The target is a STAS/SEC14 domain-containing protein from Pseudoalteromonas.

Target sequence: MQTLSTSITYDESTSLVMMTLRGVVTAEDVIKTYQRANQYAQDYKSSKLLIDVTELEHNFAAIDIVSLMPKVANALQNIKLARVVSFDGYMHDLFLQKAKRFGITVENFDCFKSAKLWLSNA

Starting minibinder, 89 residues: GAAEEIIELLSQFEDPDILELLMDTVVVKVKRSPNGKSPDGKAAREVLQEALDSPNFLEGLREKSKELNEKGLEMILEAVRETVEEFRQ

The two are predicted to dock like this:
């Protein structure tokens, strides 16, 4: 799977912006993705994002997380983010560790149920 | 000993953003190791996190590592060696 595929919807029953990423992502793609998610949240007056990255592969090195994170944090200033992840390699864990250090309200989950539950808490 | 080797390896990185990322990676690797949930693994991760919250990562780590037994220090050292090798590639 070489092409990045994205989908984004708003679930009115939960007031969640819901996004799915599949394929190969560059660091620039990550930045643009979270910028789009923030815009969508603003449009629907929501502050909660659930993103499914279980089928996502990274086309960038761990060091690139240093350069992308300030821009991602800027896009997510007012967002509570739940990430549903695979545990292949450590890149999703490293992203979480770094994002928390930048002050992003974020957690990783292995299933949608726990992610939605965490998002429903204040 | 292990504490001295940890500090020596980490001191090779002059860019504080790179050093911070390396230490973040070490935290993740200790957590994912077979003994990461053990009391020694938890203590090692707490020491690393406290050092990351210090104004000077290496001085903080040097001081806080005194609270670890040899197993905790060896878990950090193994993760540091692996991470340094990965960052050089």
């Amino acid at each position: 799977m070489q092409t990045l595929s994205t989908s984004i919807t708003y679930d009115e029953s939960t007031s969640l912006v819901m996004m799915t990423l599949r394929g190969v992502v560059t660091a620039e793609d990550v930045i643009k993705t979270y910028q789009r998610a923030n815009q969508y949240a603003q449009d629907y007056k929501s502050s909660k994002l659930l993103i499914d990255v279980t089928e996502l592969e990274h086309n960038f090195a761990a060091i690139d997380i240093v350069s992308l994170m300030p821009k991602v944090a800027n896009a997510l200033q007012n967002i509570k983010l739940a990430r549903v992840v695979s545990f292949d390699g450590y890149m999703h864990d490293l992203f979480l560790q770094k994002a928390k250090r930048f002050g992003i309200t974020v957690e990783n989950f292995d299933c949608f149920k726990s992610a939605k539950l965490w998002l429903s808490n204040a | 000993g292990a504490a001295e080797e940890i500090i020596e390896l980490l001191s090779q990185f002059e860019d504080p953003d790179i050093l911070e990322l390396l230490m973040d990676t070490v935290v993740v690797k200790v957590k994912r190791s077979p003994n990461g949930k053990s009391p020694d693994g938890k203590a090692a991760r707490e020491v690393l996190q406290e050092a990351l919250d210090s104004p000077n990562f290496l001085e903080g780590l040097r001081e806080k590592s005194k609270e670890l037994n040899e197993k905790g220090l060896e878990m950090i050292l193994e993760a540091v060696r692996e991470t340094v090798e990965e960052f050089r590639q």

The site on the target is mostly helical. Ala62, Ile63, Val66, Tyr90 and Leu94 offer a largely nonpolar surface, and Asp93, Gln97, Lys98 and Arg101 offer charges and hydrogen bonds, with a loop at Phe87 to Gly89 alongside. The starting binder met this site mainly through helix 2, supported by helix 3.

Every structure and binding outcome here was computed, and none was measured. Each trial changed the best design so far, called the parent.

## Trial 1: D17M, L52Q

Binder Asp17 grazed target Val66, while binder Leu52 lay against target Arg101 and hydrogen bonded to it through the backbone. With D17M and L52Q applied, predicted binding was reduced, and the parent was kept. The binder could not be placed reliably, so there were no contacts to show which change mattered.

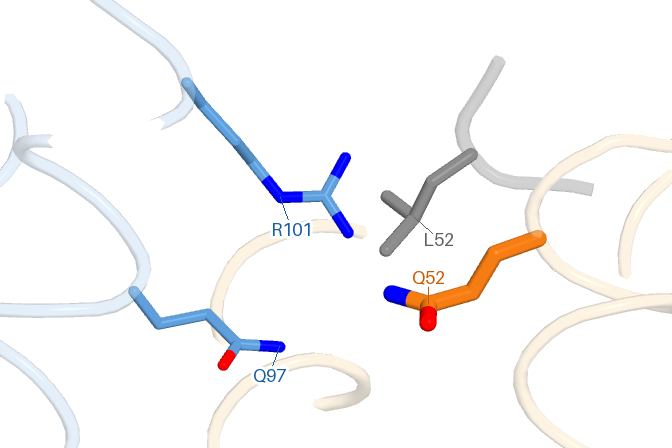
L52Q near target Gln97 and Arg101, with the old side chain gray, the new one orange and target residues blue. These views use one predicted model apiece and draw its polar contacts as dashes; only those that persist from model to model count as bonds in the text.

## Trial 2: D17V, T25V, R32M, D53W

Binder Asp17 brushed target Val66, and binder Thr25 and Arg32 rested on target Tyr90. Arg32 also paired with target Asp93 and hydrogen bonded to the target backbone at Phe87 and Gly89, while binder Asp53 paired with target Arg101. The model said these changes weakened the interface, and they were dropped. No dependable pose emerged. Removing the charges at 32 and 53 was a plausible cause, though neither was tested alone.

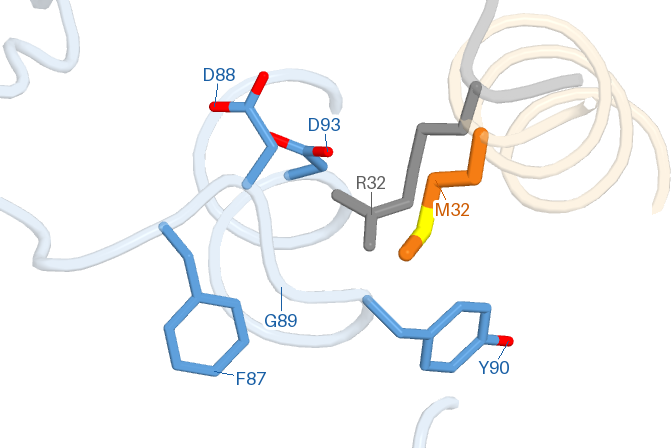
R32M beside target Phe87, Asp88, Gly89, Tyr90 and Asp93.

## Trial 3: D17E, E20D, M23R, R32A

Binder Glu20 formed salt bridges with target Lys98 and Arg101, binder Met23 had no steady contact, and binder Asp17 and Arg32 sat as before. With these changes, affinity was expected to decrease, so the parent stayed. The resulting pose was uncertain. Alanine cannot supply arginine's polar bonds and aspartate has less reach than glutamate, either of which may have contributed.

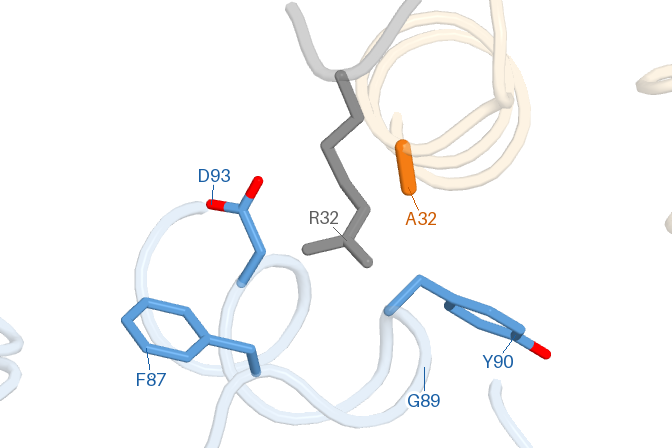
R32A beside target Phe87, Gly89, Tyr90 and Asp93.

## Trial 4: K29M, L52Q

Binder Lys29 only skimmed target Tyr90, and binder Leu52 leaned on target Arg101. K29M and L52Q left the modelled hold looser than the parent's and were discarded. Again the binder had no reliable placement. Sharing L52Q with trial 1 cast suspicion on that glutamine without isolating it.

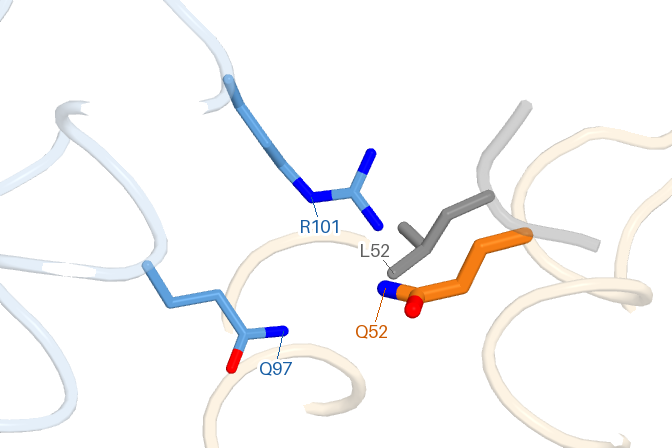
L52Q near target Gln97 and Arg101.

## Trial 5: T25I

Thr25, on binder helix 2, sat against target Tyr90. After T25I, predicted affinity was far higher, and this design became the parent. Ile25 kept the contact with Tyr90 and also reached target Leu94. Isoleucine is branched like threonine but is larger and lacks the hydroxyl, so it probably covered this nonpolar patch better without burying a polar group.

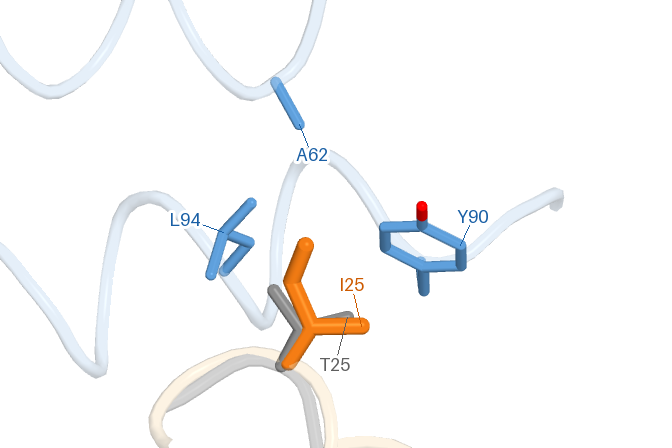
T25I among target Ala62, Tyr90 and Leu94.

## Trial 6: G41A

Gly41, in binder helix 3, had no lasting contact with the target. G41A was computed to be favorable for binding and was carried forward. Ala41 made no steady contact either, while binder Asp24 lost its salt bridge to target Arg101 and binder Ile25 its packing on target Tyr90. The contacts did not explain the gain. Alanine favors helices more than glycine does and may have steadied the fold.

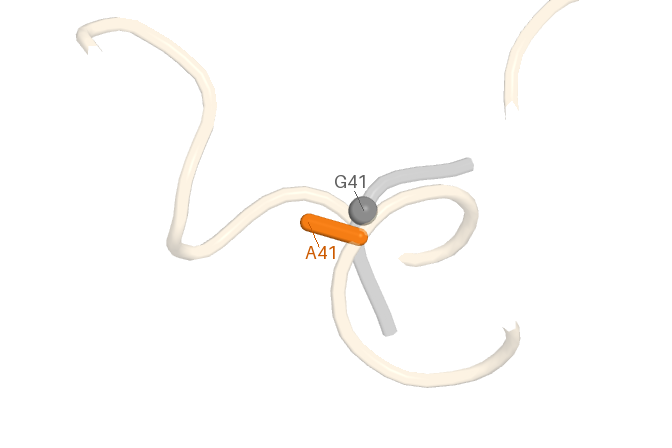
G41A, with no target residue close enough to draw.

## Trial 7: Q49N

Gln49, on binder helix 3, hydrogen bonded to target Gln97. With Q49N applied, predicted binding was roughly maintained, and the parent was retained. Asn49 made the same bond, suggesting that an amide of either length could reach.

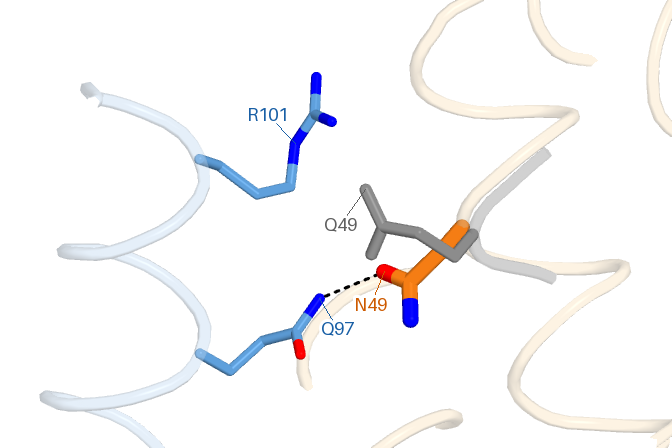
Q49N near target Gln97 and Arg101.

## Trial 8: D24E

Asp24, on binder helix 2, lay against target Gln97, hydrogen bonded to it and formed a salt bridge with target Lys98. The model said D24E greatly weakened the interface, and it was rejected. No trustworthy pose remained to inspect. Since the charge was unchanged, the extra methylene probably put the carboxylate out of register with its partners.

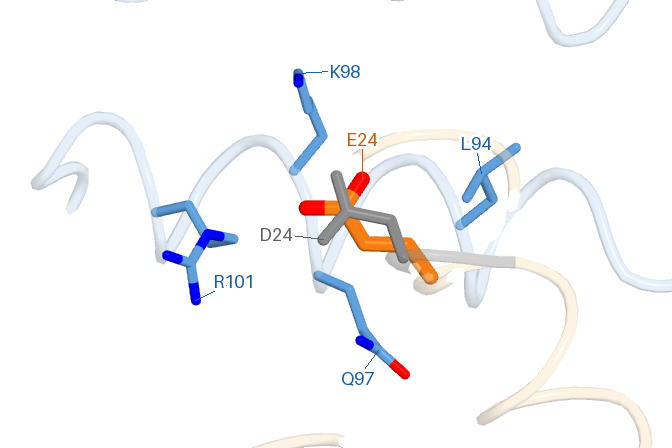
D24E among target Leu94, Gln97, Lys98 and Arg101.

## Trial 9: D17E, L22A

In this parent, neither Asp17 nor Leu22 of binder helix 2 touched the target steadily. With D17E and L22A, affinity was expected to increase, and both were carried forward. Glu17 packed against target Val66, while Ala22 had no steady contact. The longer side chain at 17 may have helped, but so may alanine's preference for helices.

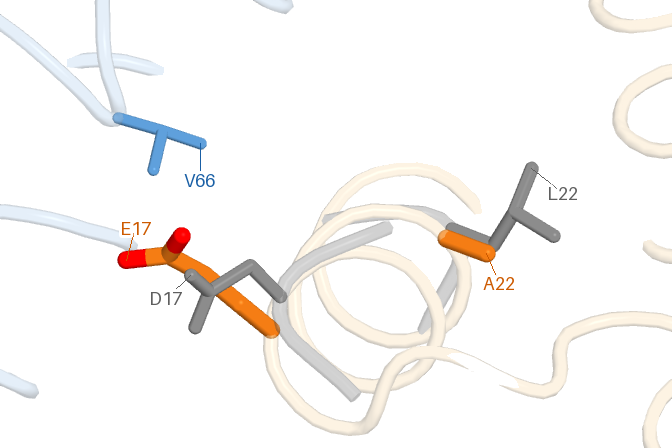
D17E and L22A, with target Val66.

## Trial 10: I18W, V27T, Q49L, L52E

Binder Ile18 grazed target Ile63. Binder Val27 packed against target Gln97, binder Gln49 hydrogen bonded to that glutamine, and binder Leu52 held target Arg101. The changes left the predicted hold much looser than the parent's, and none was kept.

Trp18 settled on Ile63, Thr27 stayed on Gln97, and Glu52 exchanged the backbone bond to Arg101 for a salt bridge. Binder Leu21 also reached target Ala62. However, Leu49 could not make the hydrogen bond, and binder Asp24 stopped packing against Gln97. Disruption around that glutamine may have outweighed the new contacts, though no single change could be blamed.

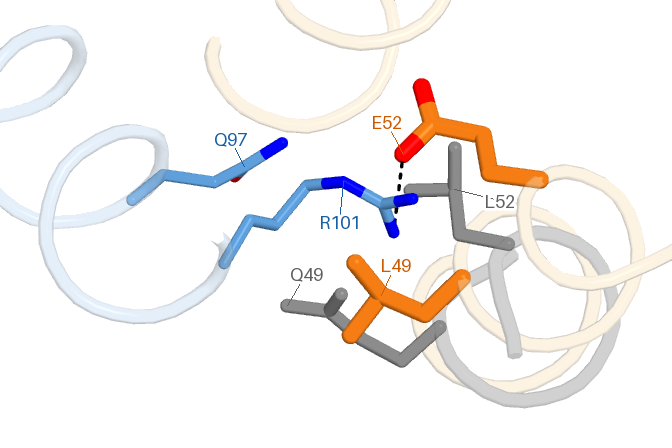
L52E and Q49L beside target Gln97 and Arg101.

## Trial 11: I25S

Binder Ile25 rested on target Leu94. After I25S, computed affinity was lower, so isoleucine stayed. Ser25 hydrogen bonded to target Tyr90 but no longer packed against Leu94. Binder Ile18 gained contact with target Ile63, and binder Leu21 with target Ile65 and Leu94, while binder Lys31 lost its salt bridge to target Asp93. The new contacts apparently did not replace nonpolar bulk at 25.

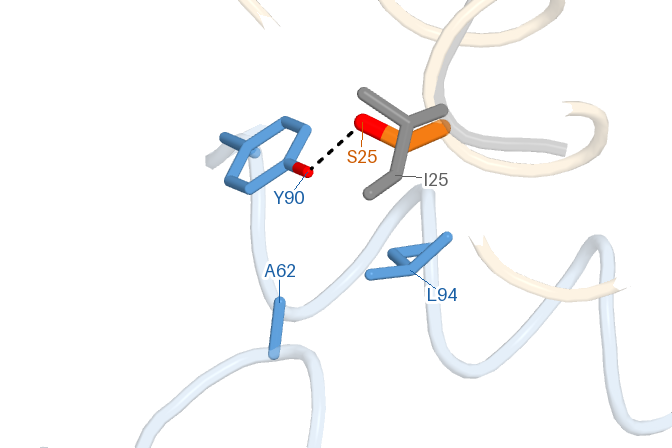
I25S among target Ala62, Tyr90 and Leu94.

## Trial 12: Q49N

Binder Gln49 still hydrogen bonded to target Gln97 in the parent carrying D17E and L22A. Here Q49N was predicted to have essentially no effect on binding, and it was not adopted. Asn49 preserved the bond, and binder Lys31 gained packing against target Asp93. The two amides again seemed interchangeable.

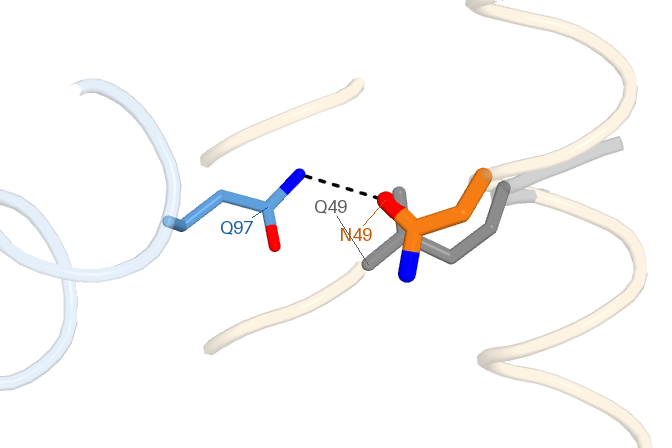
Q49N beside target Gln97.

## Trial 13: Q12E, E17V, V26A, Q49N

Binder Gln12, in helix 1, and Val26, in helix 2, had no steady target contacts. Binder Glu17 lay on target Val66, and binder Gln49 bonded to target Gln97. With all four changes applied, predicted binding was enhanced, and the design became the parent.

Glu12 and Ala26 stayed off the interface, Val17 only brushed Val66, and Asn49 kept the hydrogen bond, so the contacts offered no explanation. Q49N alone had been neutral, which pointed to the other changes or to the combination.

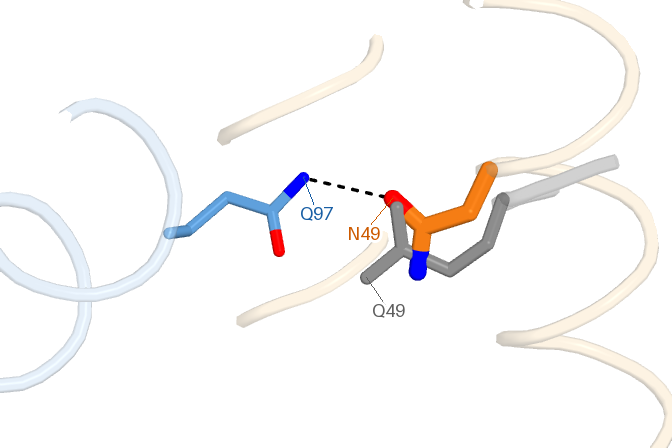
Q49N beside target Gln97.

## Trial 14: D24Q

Binder Asp24 still engaged target Gln97 and paired with target Lys98. The model said D24Q severely weakened the interface, and aspartate was kept. Gln24 packed against both residues and hydrogen bonded to Lys98, but the salt bridge and the hydrogen bond to Gln97 were gone. Binder Leu52 also lost its packing on target Arg101, while binder Arg32 gained some on target Gly89. Taken with D24E, this suggested that the position needed both a negative charge and a short side chain.

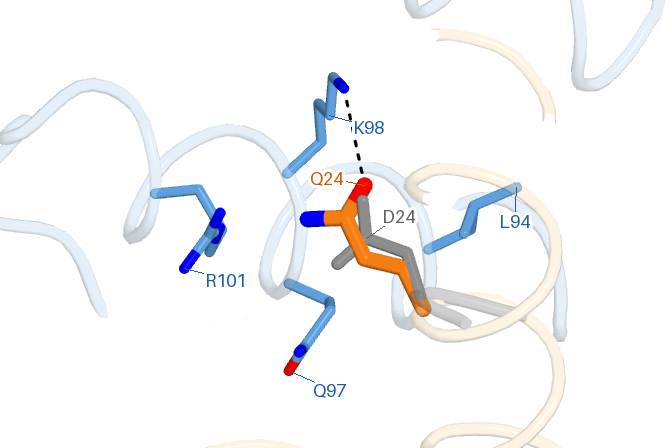
D24Q among target Leu94, Gln97, Lys98 and Arg101.

## Trial 15: V27T, R32V

Binder Val27 touched target Gln97, and binder Arg32 lay on target Tyr90 while pairing with target Asp93. With V27T and R32V, affinity was expected to fall, and the parent stayed. Thr27 kept its contact and binder Val28 also reached Gln97, but Val32 merely grazed Asp93. Losing arginine's salt bridge and packing was the likelier cause, although the changes were not separated.

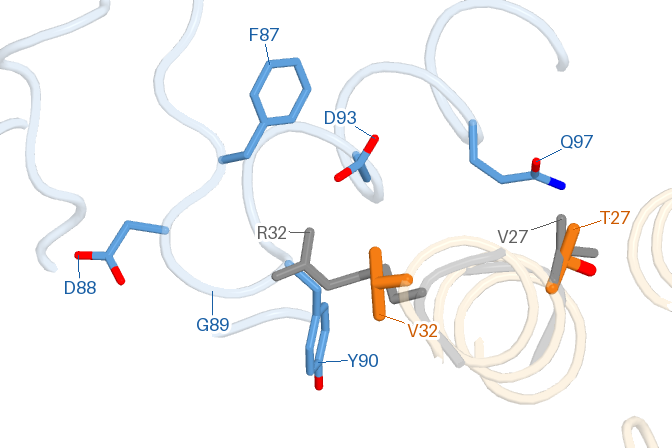
R32V and V27T, with target Phe87 to Tyr90, Asp93 and Gln97.

## Trial 16: I25R

Binder Ile25 sat against target Leu94. I25R left the modelled hold far looser than the parent's and was discarded. Arg25 still touched Leu94 and added a hydrogen bond to target Tyr90, so the contacts alone did not account for the drop. Placing a long, charged side chain on a nonpolar patch probably cost more than that bond returned.

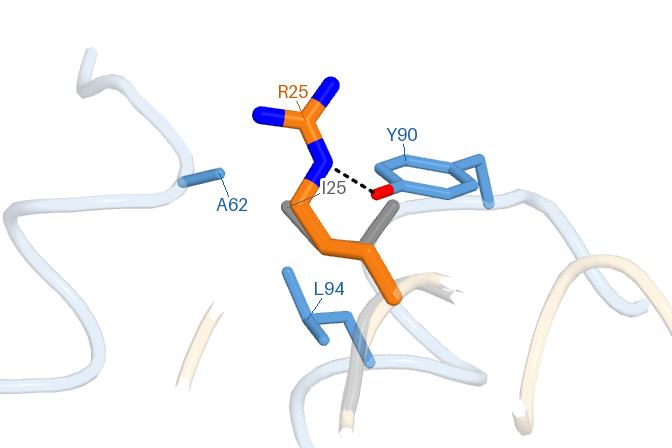
I25R among target Ala62, Tyr90 and Leu94.

## Trial 17: V27I

Binder Val27 packed against target Gln97. After V27I, predicted affinity was about the same, and valine was retained. Ile27 made the same contact, so its extra carbon seemed to be tolerated without finding anything new to touch.

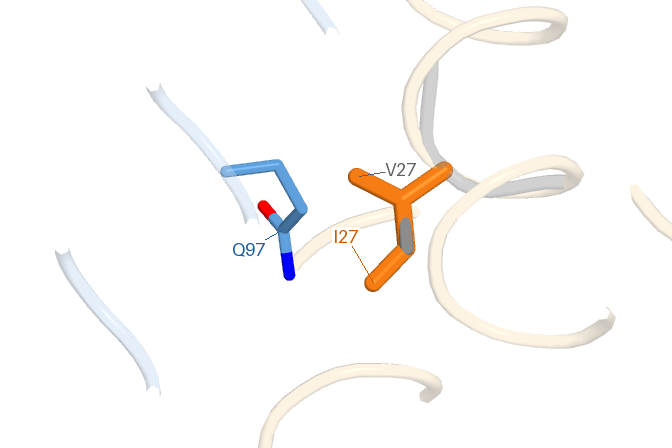
V27I beside target Gln97.

## Trial 18: L52T

Binder Leu52 held target Arg101 through packing and a backbone hydrogen bond. L52T was computed to be about neutral for binding, and the parent stayed. Thr52 also packed against Arg101 and hydrogen bonded to it. Binder Asp53 lost its salt bridge to that arginine, while binder Asp24 gained one and binder Glu20 added packing. The arginine appeared to trade partners at little cost.

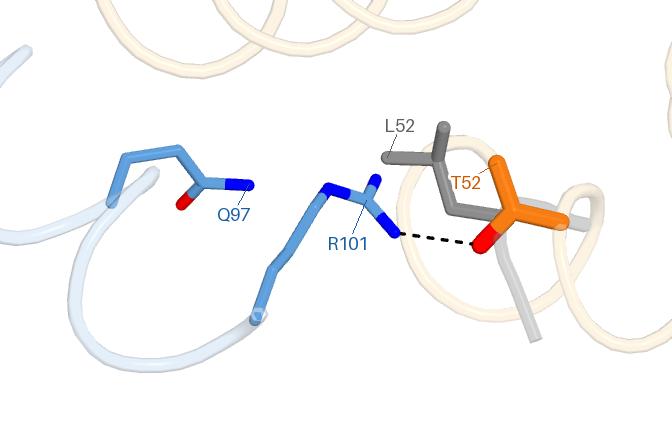
L52T near target Gln97 and Arg101.

## Trial 19: F57L

Phe57, in binder helix 4, made no steady contact with the target. With F57L applied, predicted binding was roughly maintained, and the change was not taken up. Leu57 also stayed off the interface, which probably explained the tolerance. Binder Glu20 lost its salt bridge to target Lys98 without an evident penalty.

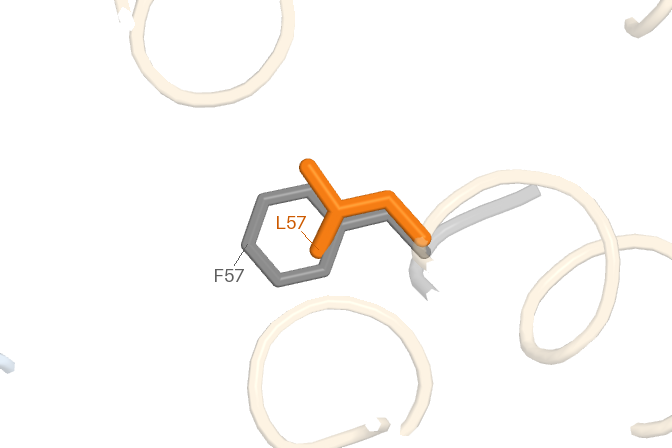
F57L, with no target residue close enough to draw.

## The final design

The best design came from trial 13. It differed from the start by Q12E, D17V (by way of glutamate), L22A, T25I, V26A, G41A and Q49N. Its predicted binding was far better than the starting design's, and its interface was modelled with confidence.

Final sequence: GAAEEIIELLSEFEDPVILELAMDIAVVKVKRSPNGKSPDAKAAREVLNEALDSPNFLEGLREKSKELNEKGLEMILEAVRETVEEFRQ

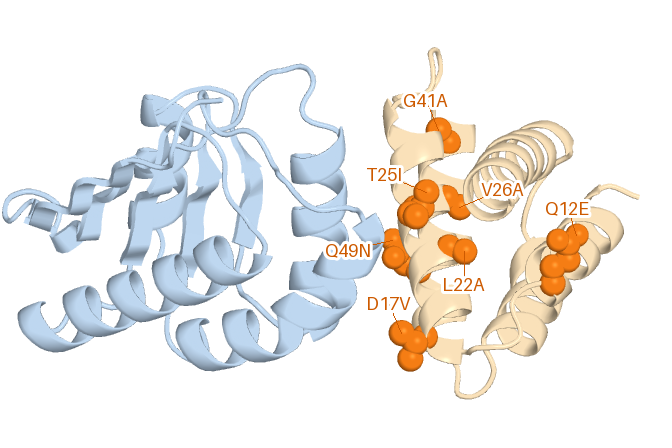
The whole final complex, with the target pale blue, the binder pale orange and side chains that differ from the start as orange spheres.

## What the target wants from a binder

The predictions favored a helix with an aliphatic face against the target's nonpolar surface. Binder Leu21 covered target Ile63 and Val66, binder Ile25 covered target Leu94, and binder Val28 lay against target Tyr90, Asp93 and Leu94. Position 25 gave the clearest lesson: isoleucine was preferred to threonine, serine and arginine, even though the last two hydrogen bonded to Tyr90.

Beside that face, the predictions favored closely fitted polar partners, above all binder Asp24 for target Gln97 and Lys98. Lengthening it was heavily penalized, with or without the charge. Binder Lys31 and Arg32 supplied positive charge for target Asp93, and every design lacking Arg32 fared worse, though each carried other changes too. Binder Glu20 and Asp53 supplied negative charge for target Arg101, with Glu20 also reaching Lys98.

Other binder positions allowed some choice: valine or isoleucine at 27 and either amide at 49 against target Gln97, and leucine or threonine at 52 against target Arg101. Alanine was favored over glycine at binder position 41, away from the interface.

On these predictions, the things to avoid in the binder were a polar or charged residue at 25 and a longer replacement for Asp24. Less certainly, because they came only in combinations, so were loss of Arg32, leucine at 49, and glutamine or glutamate at 52.